Substitutions in an antibody Fv modelled against YcgF

The target was the blue light- and temperature-regulated antirepressor YcgF from Verrucomicrobiota, possibly a single domain of the full protein.

Target sequence: MSLVRLLYVSHLAKGCGPDELGKILEVSRRNNRKNGVTGALCYSARGFLQCLEGPAAAVNQLYRTIARDDRHLDVTLLDYADIQTRAFGDWSMAYVREDEIDRKILKRIRGAESFDPFDMAAGEAMDLLKEVVRERKEFLARQQAASED

Starting antibody Fv: VH: DVQLQESGPSLVKPSQTLSLTCSVTGDSILLYGWSWIRKFPGNRLEYMGFVDYDGKTYYNPSLKSRISITRDTSKNQYYLDLNSVTTEDTATYYCANFTLKYWGQGTLVTVSA VL: DIVLTQSPATLSVTPGNSVSLSCRASQSVGTSLHWYQQKSHESPRLLIKYADRLESGIPSRFSGSGSGTDFTLSINSVETEDFGMYFCQQYNRALSTFGGGTKLEIK

A model of the two together, with the target as the first chain:
């Protein structure tokens, strides 16, 4: 059974605000857990950047659903590849909001302090997602340890 | 624009539970983590804890046995319960988003017999 | 717990002069140190994120520097609207903590 990674960007349709995005994320996490899909999503006013990892059939079906969803505009595939290991295997869908990204990460990867997913090469976008999710995981682990103390 | 508003009692008796509500407009509580902070007389700020966007909670260890942060996603509200209060819990209580960019106006709660 | 020590506790300044406020952490917080202003009867206002990043809408006379344990907030040519309390805050390690504050007041 081959694992694949799919990386795409899109715009949020007009009239689709934070309430709708919150509901999408809840449903996404539940369905992804059921279908063996993992990934990460970074969101800004300028667009979505999302990585999906899992069995090819599940990932391909999910991408077709996203491409037909009228809440996503300008859906653009950045990369699709066979993989041996998941980058986001601990997450049914990691979520990072643009204003929570350390600007020094953006500067290191892009040479700039702003996030524009439609202006990123696939390698840059993947590096960004990996770095911000790693930082979030480490942060939450420290908070959990402090709370248990 | 994101706006936060605290509501609840201004006076609580010792040993009771202090219960506050934060109402959020302009964003979904599902898309952020949300915090409670308090400021004591004398201008000392204390971070009390937060609830993350997936509902998991993280509390200041000094409050862990007494604090509960919960939310109601259908009302776009989150809550603070602080049990067994004493006069040392007298403070101005603020709700804020996780990164402390957006703050409520603050509500003074006095704990007195 | 990470203790943030702010100095001086009070700083008196004539408008037009420049000042620097210090925040020292008991352990390294990397660049995860943030600065807030709180005027009387107002909520805290975020000025600087990640040690040196000016928040949108904050006047450019405010700047921040430092990393690790030593951090500085600078105000170039203080204006009368700048008087009030200033707090530093970290959330790199353990649960977030705040400094004790510096009161900026008119000389």
């Amino acid at each position: 059974m081959s694992l694949v990674r799919l990386l795409y960007v899109s715009h949020l349709a007009k009239g689709c605000g934070p309430d709708e995005l919150g509901k999408i994320l809840e449903v996404s996490r539940r369905n992804n857990r059921k279908n063996g899909v993992t990934g990460a999503l970074c969101y800004s006013a300028r667009g979505f950047l999302q990585c999906l990892e899992g069995p090819a059939a599940a990932v391909n079906q999910l991408y077709r659903t996203i491409a037909r969803d009228d809440r996503h505009l300008d859906v653009t595939l950045l990369d699709y590849a066979d993989i041996q290991t998941r980058a986001f295997g601990d997450w049914s869908m990691a979520y990072v909001r643009e204003d929570e990204i350390d600007r020094k990460i953006l500067k290191r990867i892009r040479g700039a302090e702003s996030f524009d997913p439609f202006d990123m090469a696939a390698g840059e976008a993947m590096d960004l997602l990996k770095e911000v999710v790693r930082e979030r995981k480490e942060f939450l682990a420290r908070q959990q340890a402090a709370s248990e103390d | 624009d994101v706006q936060l508003q605290e509501s609840g009692p201004s006076l609580v008796k010792p040993s009771q539970t202090l219960s506050l509500t934060c109402s959020v407009t302009g964003d979904s509580i599902l898309l952020y983590g949300w915090s409670w902070i308090r400021k004591f007389p004398g201008n000392r700020l204390e971070y009390m804890g937060f609830v993350d966007y997936d509902g998991k909670t993280y509390y200041n260890p000094s409050l862990k046995s007494r604090i509960s942060i919960t939310r109601d996603t259908s009302k776009n509200q989150y809550y603070l319960d602080l049990n067994s209060v004493t006069t040392e819990d007298t403070a101005t209580y603020y709700c804020a988003n996780f990164t402390l960019k957006y703050w409520g106006q603050g509500t003074l709660v006095t704990v007195s017999a | 717990d990470i203790v943030l020590t702010q100095s001086p506790a009070t700083l008196s300044v004539t408008p037009g002069n420049s000042v620097s406020l210090s925040c020292r952490a008991s352990q390294s917080v990397g660049t995860s140190l943030h600065w807030y202003q709180q005027k009387s009867h107002e909520s805290p206002r975020l000025l600087i994120k990640y040690a040196d990043r000016l928040e949108s809408g904050i006047p450019s006379r405010f700047s921040g520097s430092g990393s690790g344990t030593d951090f500085t907030l600078s105000i170039n040519s203080v204006e009368t609207e700048d008087f009030g309390m200033y707090f530093c805050q970290q959330y790199n390690r353990a649960l977030s903590t705040f400094g004790g504050g510096t009161k900026l007041e008119i000389k």

The site comprised a helix spanning Pro18 to Arg29, a strand carrying Tyr95 and Arg97, a charged stretch from Asp99 to Lys104, and the C-terminal helix and tail from Glu135 to Asp149. Binder residues are labelled VH or VL and numbered sequentially along each chain; unlabelled residues belong to the target. All structures and changes in binding came from computation, not measurement. Each variant was made from, and compared with, the best design so far, called the parent.

(1) VH Tyr32Gly with VL Leu95Pro was predicted to be tolerated, with essentially no change, and the parent was kept. In CDR-H1, VH Tyr32 had packed against Arg97 and Glu100 and hydrogen-bonded to Asp99, whereas glycine made no stable contact. VL position 95 in CDR-L3 stayed peripheral, although neighbouring VL Ala94 lost its backbone hydrogen bond to Gln143. The tyrosine therefore appeared dispensable, unless the proline offset its loss.

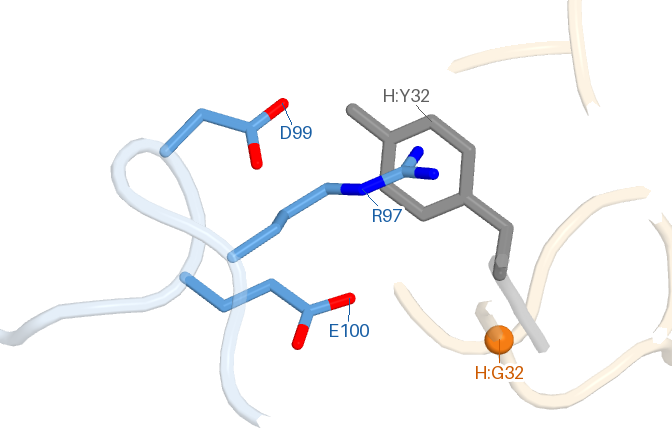
VH Tyr32Gly beside Arg97, Asp99 and Glu100, with the old side chain gray, the new one orange and target residues blue. Dashes in these pictures mark polar contacts in a single prediction; the description keeps to bonds found in a majority of the models.

(2) VH Ser28Tyr with VH Leu30Ala was far less likely to bind, by the model, and was discarded. In the parent's CDR-H1, VH Ser28 lay against Pro18, and VH Leu30 against Gly22 and Glu26. The variant could not be placed reliably on the target. Crowding by the tyrosine and loss of the leucine's nonpolar surface were both plausible causes.

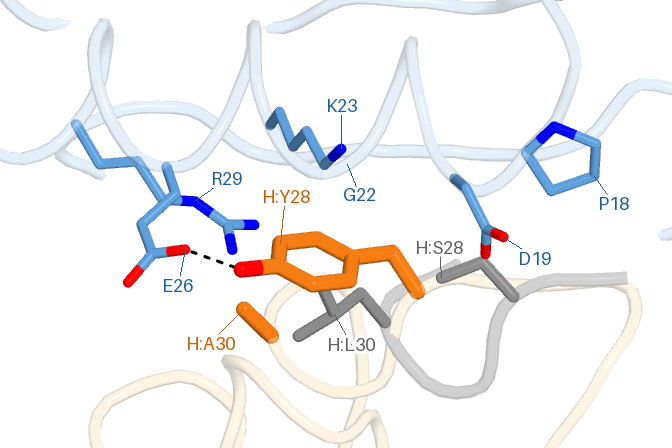
VH Ser28Tyr and VH Leu30Ala near Pro18, Gly22 and Glu26.

(3) VH Gly26Glu with VH Leu31Ala was expected to reduce affinity and was not retained. VH Leu31 had nestled among Pro18, Leu21, Gly22 and Tyr95, with a backbone hydrogen bond to Arg97. Alanine only grazed Tyr95 and Arg97, probably leaving this hydrophobic patch underfilled, and the glutamate made no lasting contact. In CDR-H2, VH Asp52 lost its salt bridge to Arg136 while VH Asp54 gained one to Arg29.

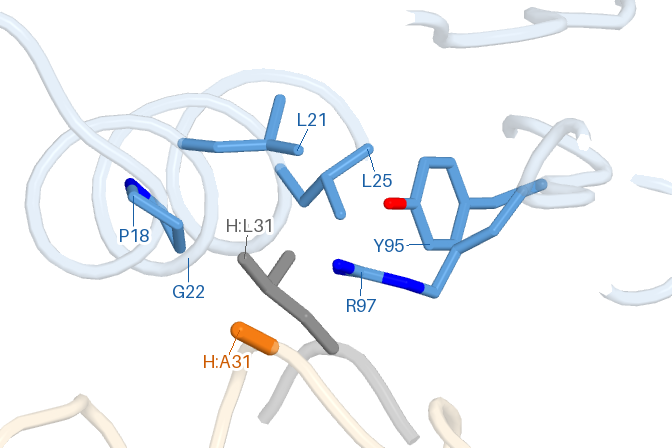
VH Leu31Ala among Pro18, Leu21, Gly22, Tyr95 and Arg97.

(4) VH Tyr32Gly with VL Arg53Thr increased predicted affinity, and this variant became the parent. In CDR-L2, VL Arg53 had held its positive charge close to Arg103; threonine kept the packing without the repulsion. The glycine again gave up the tyrosine's contacts. Elsewhere, VH Thr99 gained packing on Glu100, while VH Tyr53 left Tyr95 and VH Phe50 left Gln143. Since VH Tyr32Gly had brought no gain in variant 1, charge relief was the likelier explanation, though it was not tested alone.

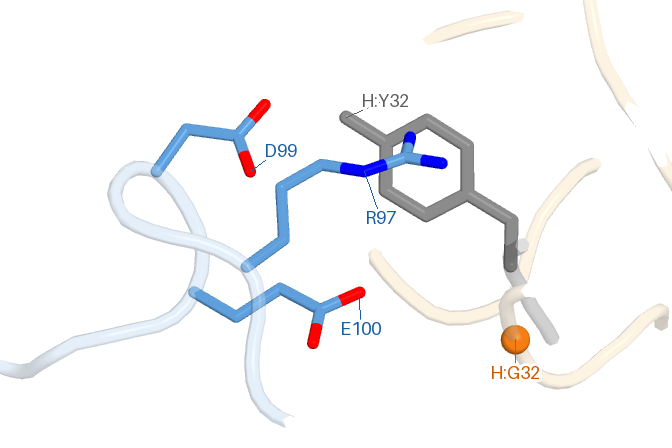
VH Tyr32Gly next to Arg97, Asp99 and Glu100.

(5) For VH Leu31Val with VL Thr53Glu, the predicted effect was negative, and the parent stood. The shorter valine touched Leu21, Leu25 and Tyr95 but no longer reached Pro18 or Gly22. The glutamate formed a salt bridge with Arg103 and a hydrogen bond to its backbone, but also approached the negatively charged Asp102. Poorer hydrophobic fit, the new repulsion, or both may have outweighed the added bonds.

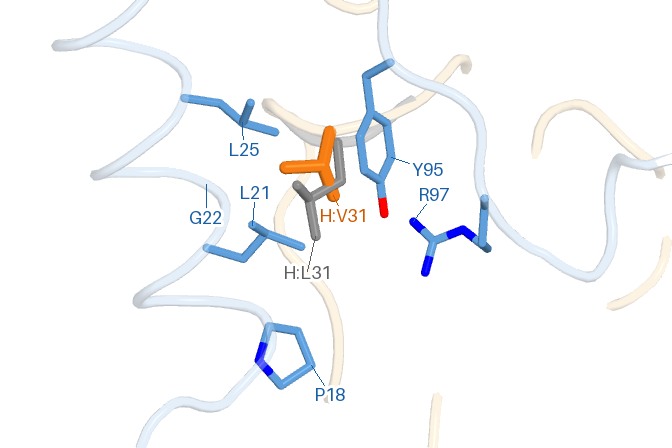
VH Leu31Val with Pro18, Leu21, Gly22, Leu25 and Tyr95.

(6) VH Tyr58Ser with VH Thr99Phe was predicted to be severely damaging and was dropped. VH Tyr58 in CDR-H2 had covered Leu140, Gln143 and Gln144, and VH Thr99 in CDR-H3 had rested on Glu100. No dependable complex was obtained. Serine could hardly replace an aromatic ring along the helix, and phenylalanine may have been too bulky for its position.

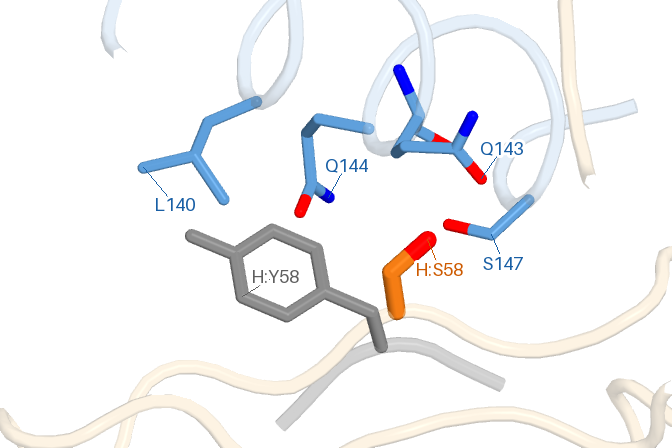
VH Tyr58Ser facing Leu140, Gln143, Gln144 and Ser147.

(7) With VH Leu30Asn and VL Ser96His, predicted affinity decreased, so neither was kept. The smaller, polar asparagine retained the leucine's contact with Gly22 but lost that with Glu26. In CDR-L3, the histidine brushed Phe139 where serine had brushed Gln143. Reduced packing along the target helix was the more visible cost.

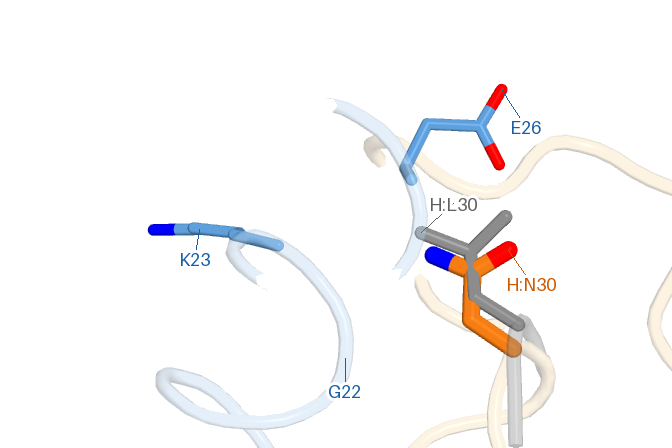
VH Leu30Asn alongside Gly22, Lys23 and Glu26.

(8) VH Gly26Lys with VH Tyr58Asn had a strongly negative predicted effect, leaving the parent in place. VH Gly26 had only skimmed Pro18, whereas VH Tyr58 had packed broadly on the C-terminal helix. As in variant 6, the binding arrangement was too uncertain to read. The ring's removal was common to both, although losing a flexible glycine could also have disturbed CDR-H1.

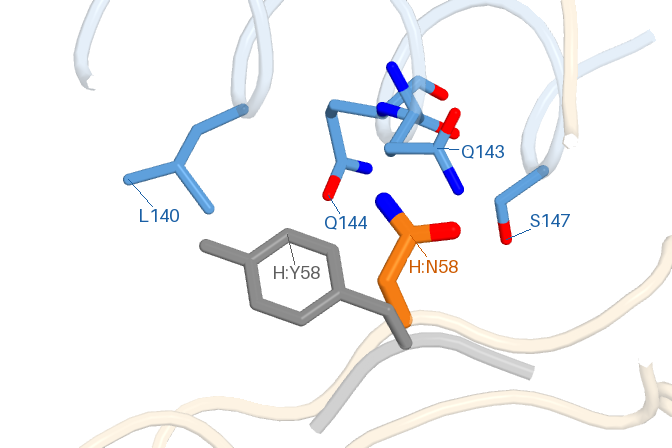
VH Tyr58Asn opposite Leu140, Gln143, Gln144 and Ser147.

(9) VL Ser32Lys with VL Arg93Gln was predicted to be advantageous, and both were carried forward. In CDR-L3, glutamine removed a positive charge in marginal contact with Arg142. In CDR-L1, however, lysine placed a new one near that same arginine, where serine had made no stable contact. VH Phe50 regained its packing on Gln143, but the contacts did not clearly explain the gain.

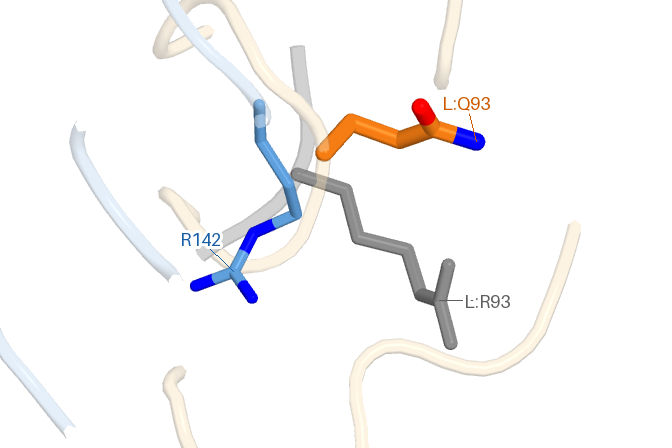
VL Arg93Gln near Arg142.

(10) VH Gly26Asn with VH Leu31Phe was expected to reduce affinity sharply and was set aside. Asparagine, like glycine, made only glancing contact with Pro18. Phenylalanine kept the leucine's packing on Leu21, Gly22, Leu25 and Tyr95 but lost Pro18. The patch may have suited leucine's shape better than a flat ring, though this modest change did not account for so large a drop.

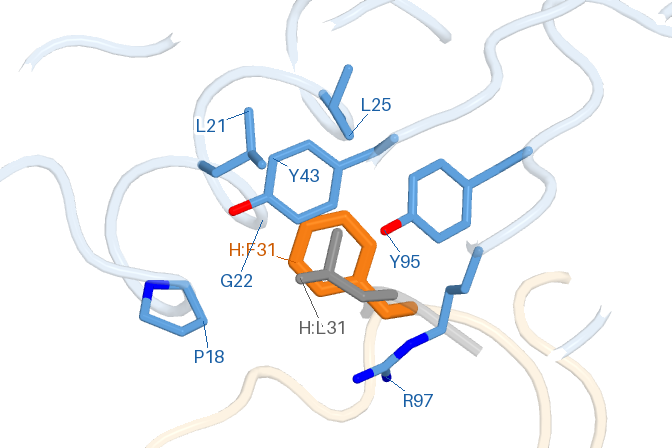
VH Leu31Phe amid Pro18, Leu21, Gly22, Leu25 and Tyr95.

(11) VH Gly32Ile with VH Tyr58His was much less likely to bind, by the model, and was rejected. Isoleucine turned a faint contact with Tyr95 into packing, but histidine held only Gln144, giving up Leu140 and Gln143. VH Leu30 gained a backbone hydrogen bond to Arg29 and VH Lys101 a salt bridge to Asp99, while VH Thr99 lost Glu100. The added contacts apparently could not compensate for those lost.

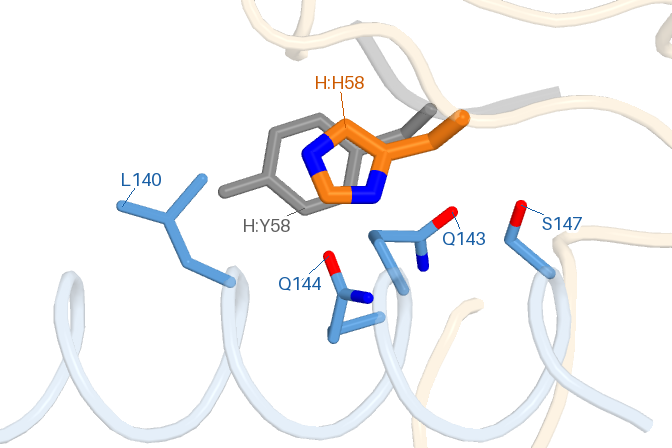
VH Tyr58His beside Leu140, Gln143, Gln144 and Ser147.

(12) VH Thr99Ile with VL Asn92Gly was expected to enhance affinity, and the variant replaced the parent. The larger, nonpolar isoleucine extended the threonine's packing from Glu100 to Asp99 as well. In CDR-L3, glycine preserved the hydrogen bond to Arg142, which used the binder's backbone and needed no side chain. Broader packing or a more accommodating loop could each have contributed.

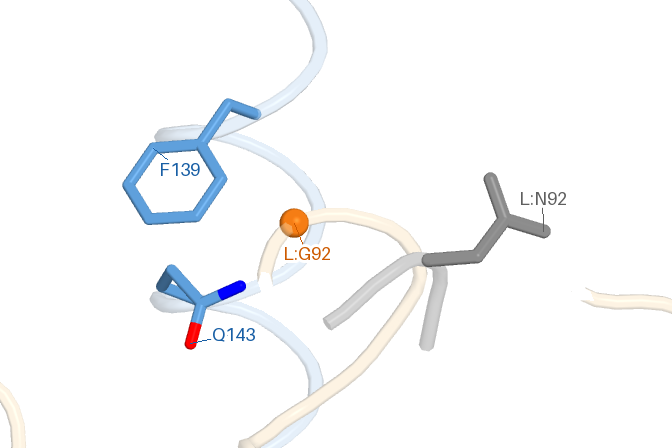
VL Asn92Gly near Phe139 and Gln143, with the old binder laid onto the new pose.

(13) Predicted affinity decreased steeply for VH Leu31Val with VH Tyr58His, and the parent was retained. Valine again exchanged Pro18 and Gly22 for Leu25, and histidine packed only on Gln143, losing Leu140 and Gln144. The drop exceeded that of variant 5, which shared the valine, consistent with an added cost from the smaller, more polar ring, although the parents differed.

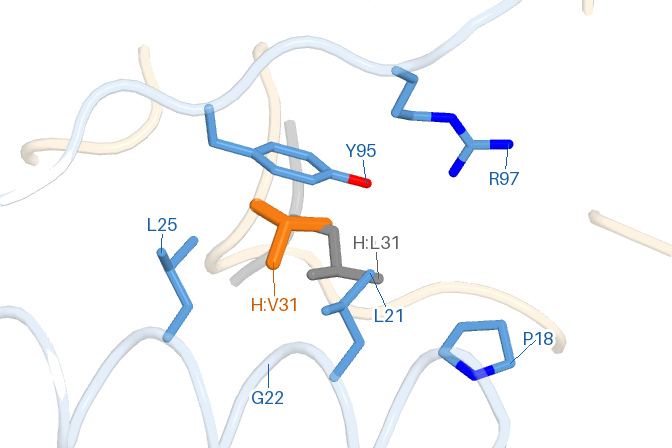
VH Leu31Val surrounded by Pro18, Leu21, Gly22, Leu25 and Tyr95.

(14) VH Asp54Val with VL Thr53Ile had a negative predicted effect and was not adopted. Valine packed on Arg29, which aspartate had only grazed, but removed a complementary charge. Isoleucine packed on Arg103 as threonine had, while nearby VL Tyr50 lost its hydrogen bonds with Glu100 and Lys104. The bulkier residue may have shifted CDR-L2, and neither nonpolar side chain was an obvious match for these charged surfaces.

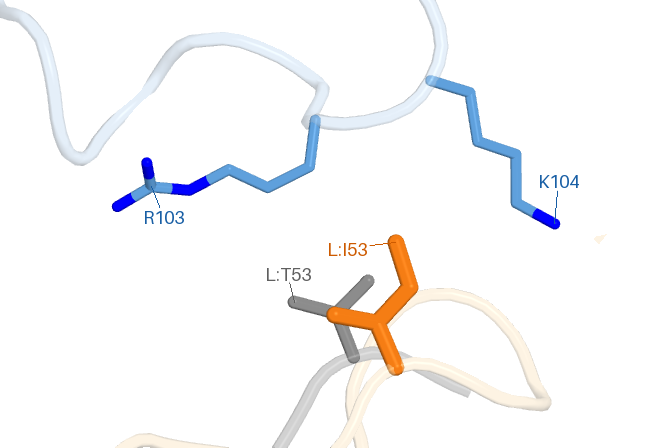
VL Thr53Ile next to Arg103 and Lys104.

(15) VH Phe50Tyr with VL Gly92Ala was predicted to be highly damaging and was discarded. In CDR-H2, VH Phe50 had packed on Leu140 and Gln143, whereas tyrosine made only light contact with these and Phe139. Alanine kept the backbone hydrogen bond to Arg142, and framework VH Lys64 gained one to the Ser147 backbone. The added hydroxyl may have fitted poorly against the helix, though a cost from the alanine could not be excluded.

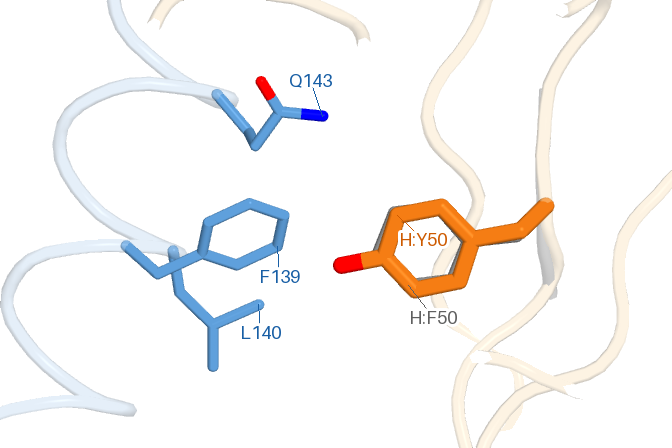
VH Phe50Tyr facing Phe139, Leu140 and Gln143.

Variant 12 was the best overall, with a confidently modelled interface and a large predicted advantage over the starting design. It carried VH Tyr32Gly and Thr99Ile, and VL Ser32Lys, Arg53Thr, Asn92Gly and Arg93Gln.

Final design: VH: DVQLQESGPSLVKPSQTLSLTCSVTGDSILLGGWSWIRKFPGNRLEYMGFVDYDGKTYYNPSLKSRISITRDTSKNQYYLDLNSVTTEDTATYYCANFILKYWGQGTLVTVSA VL: DIVLTQSPATLSVTPGNSVSLSCRASQSVGTKLHWYQQKSHESPRLLIKYADTLESGIPSRFSGSGSGTDFTLSINSVETEDFGMYFCQQYGQALSTFGGGTKLEIK

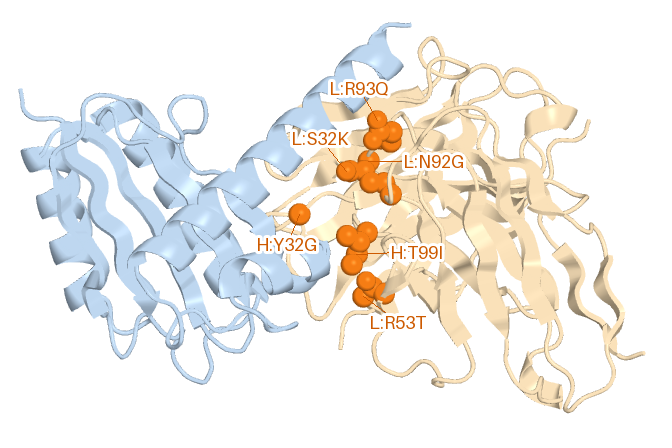
The final complex, with the target pale blue, the binder pale orange and side chains differing from the start as orange spheres.

The predictions favored well-fitted packing on both sides of the site, with the caveat that substitutions were always tested in pairs. On one side, VH Leu31 filled the patch formed by Pro18, Leu21, Gly22 and Tyr95, supported by VH Leu30. On the other, aromatic VH Phe50, VH Tyr58, VH Phe98 and VL Tyr91 covered the helix around Phe139, Leu140 and Gln143. Salt bridges from VH Asp27 to Arg97, VH Asp52 to Arg136 and VL Asp52 to Lys104 complemented the target's basic residues, as part of a polar network that included the hydrogen bonds of VL Tyr50.

The preferred design also had a small, neutral, polar residue at VL 53, a medium-sized aliphatic one at VH 99, and glycine at VH 32 and VL 92. The changes most consistently disfavored by the predictions were those that replaced VH Tyr58 with a smaller polar residue, altered the size or shape of VH Leu31, or shortened VH Leu30, along with the accompanying replacements of VH Gly26. Adding a hydroxyl at VH 50 or placing a charge at VL 53, between Asp102 and Arg103, also appeared best avoided.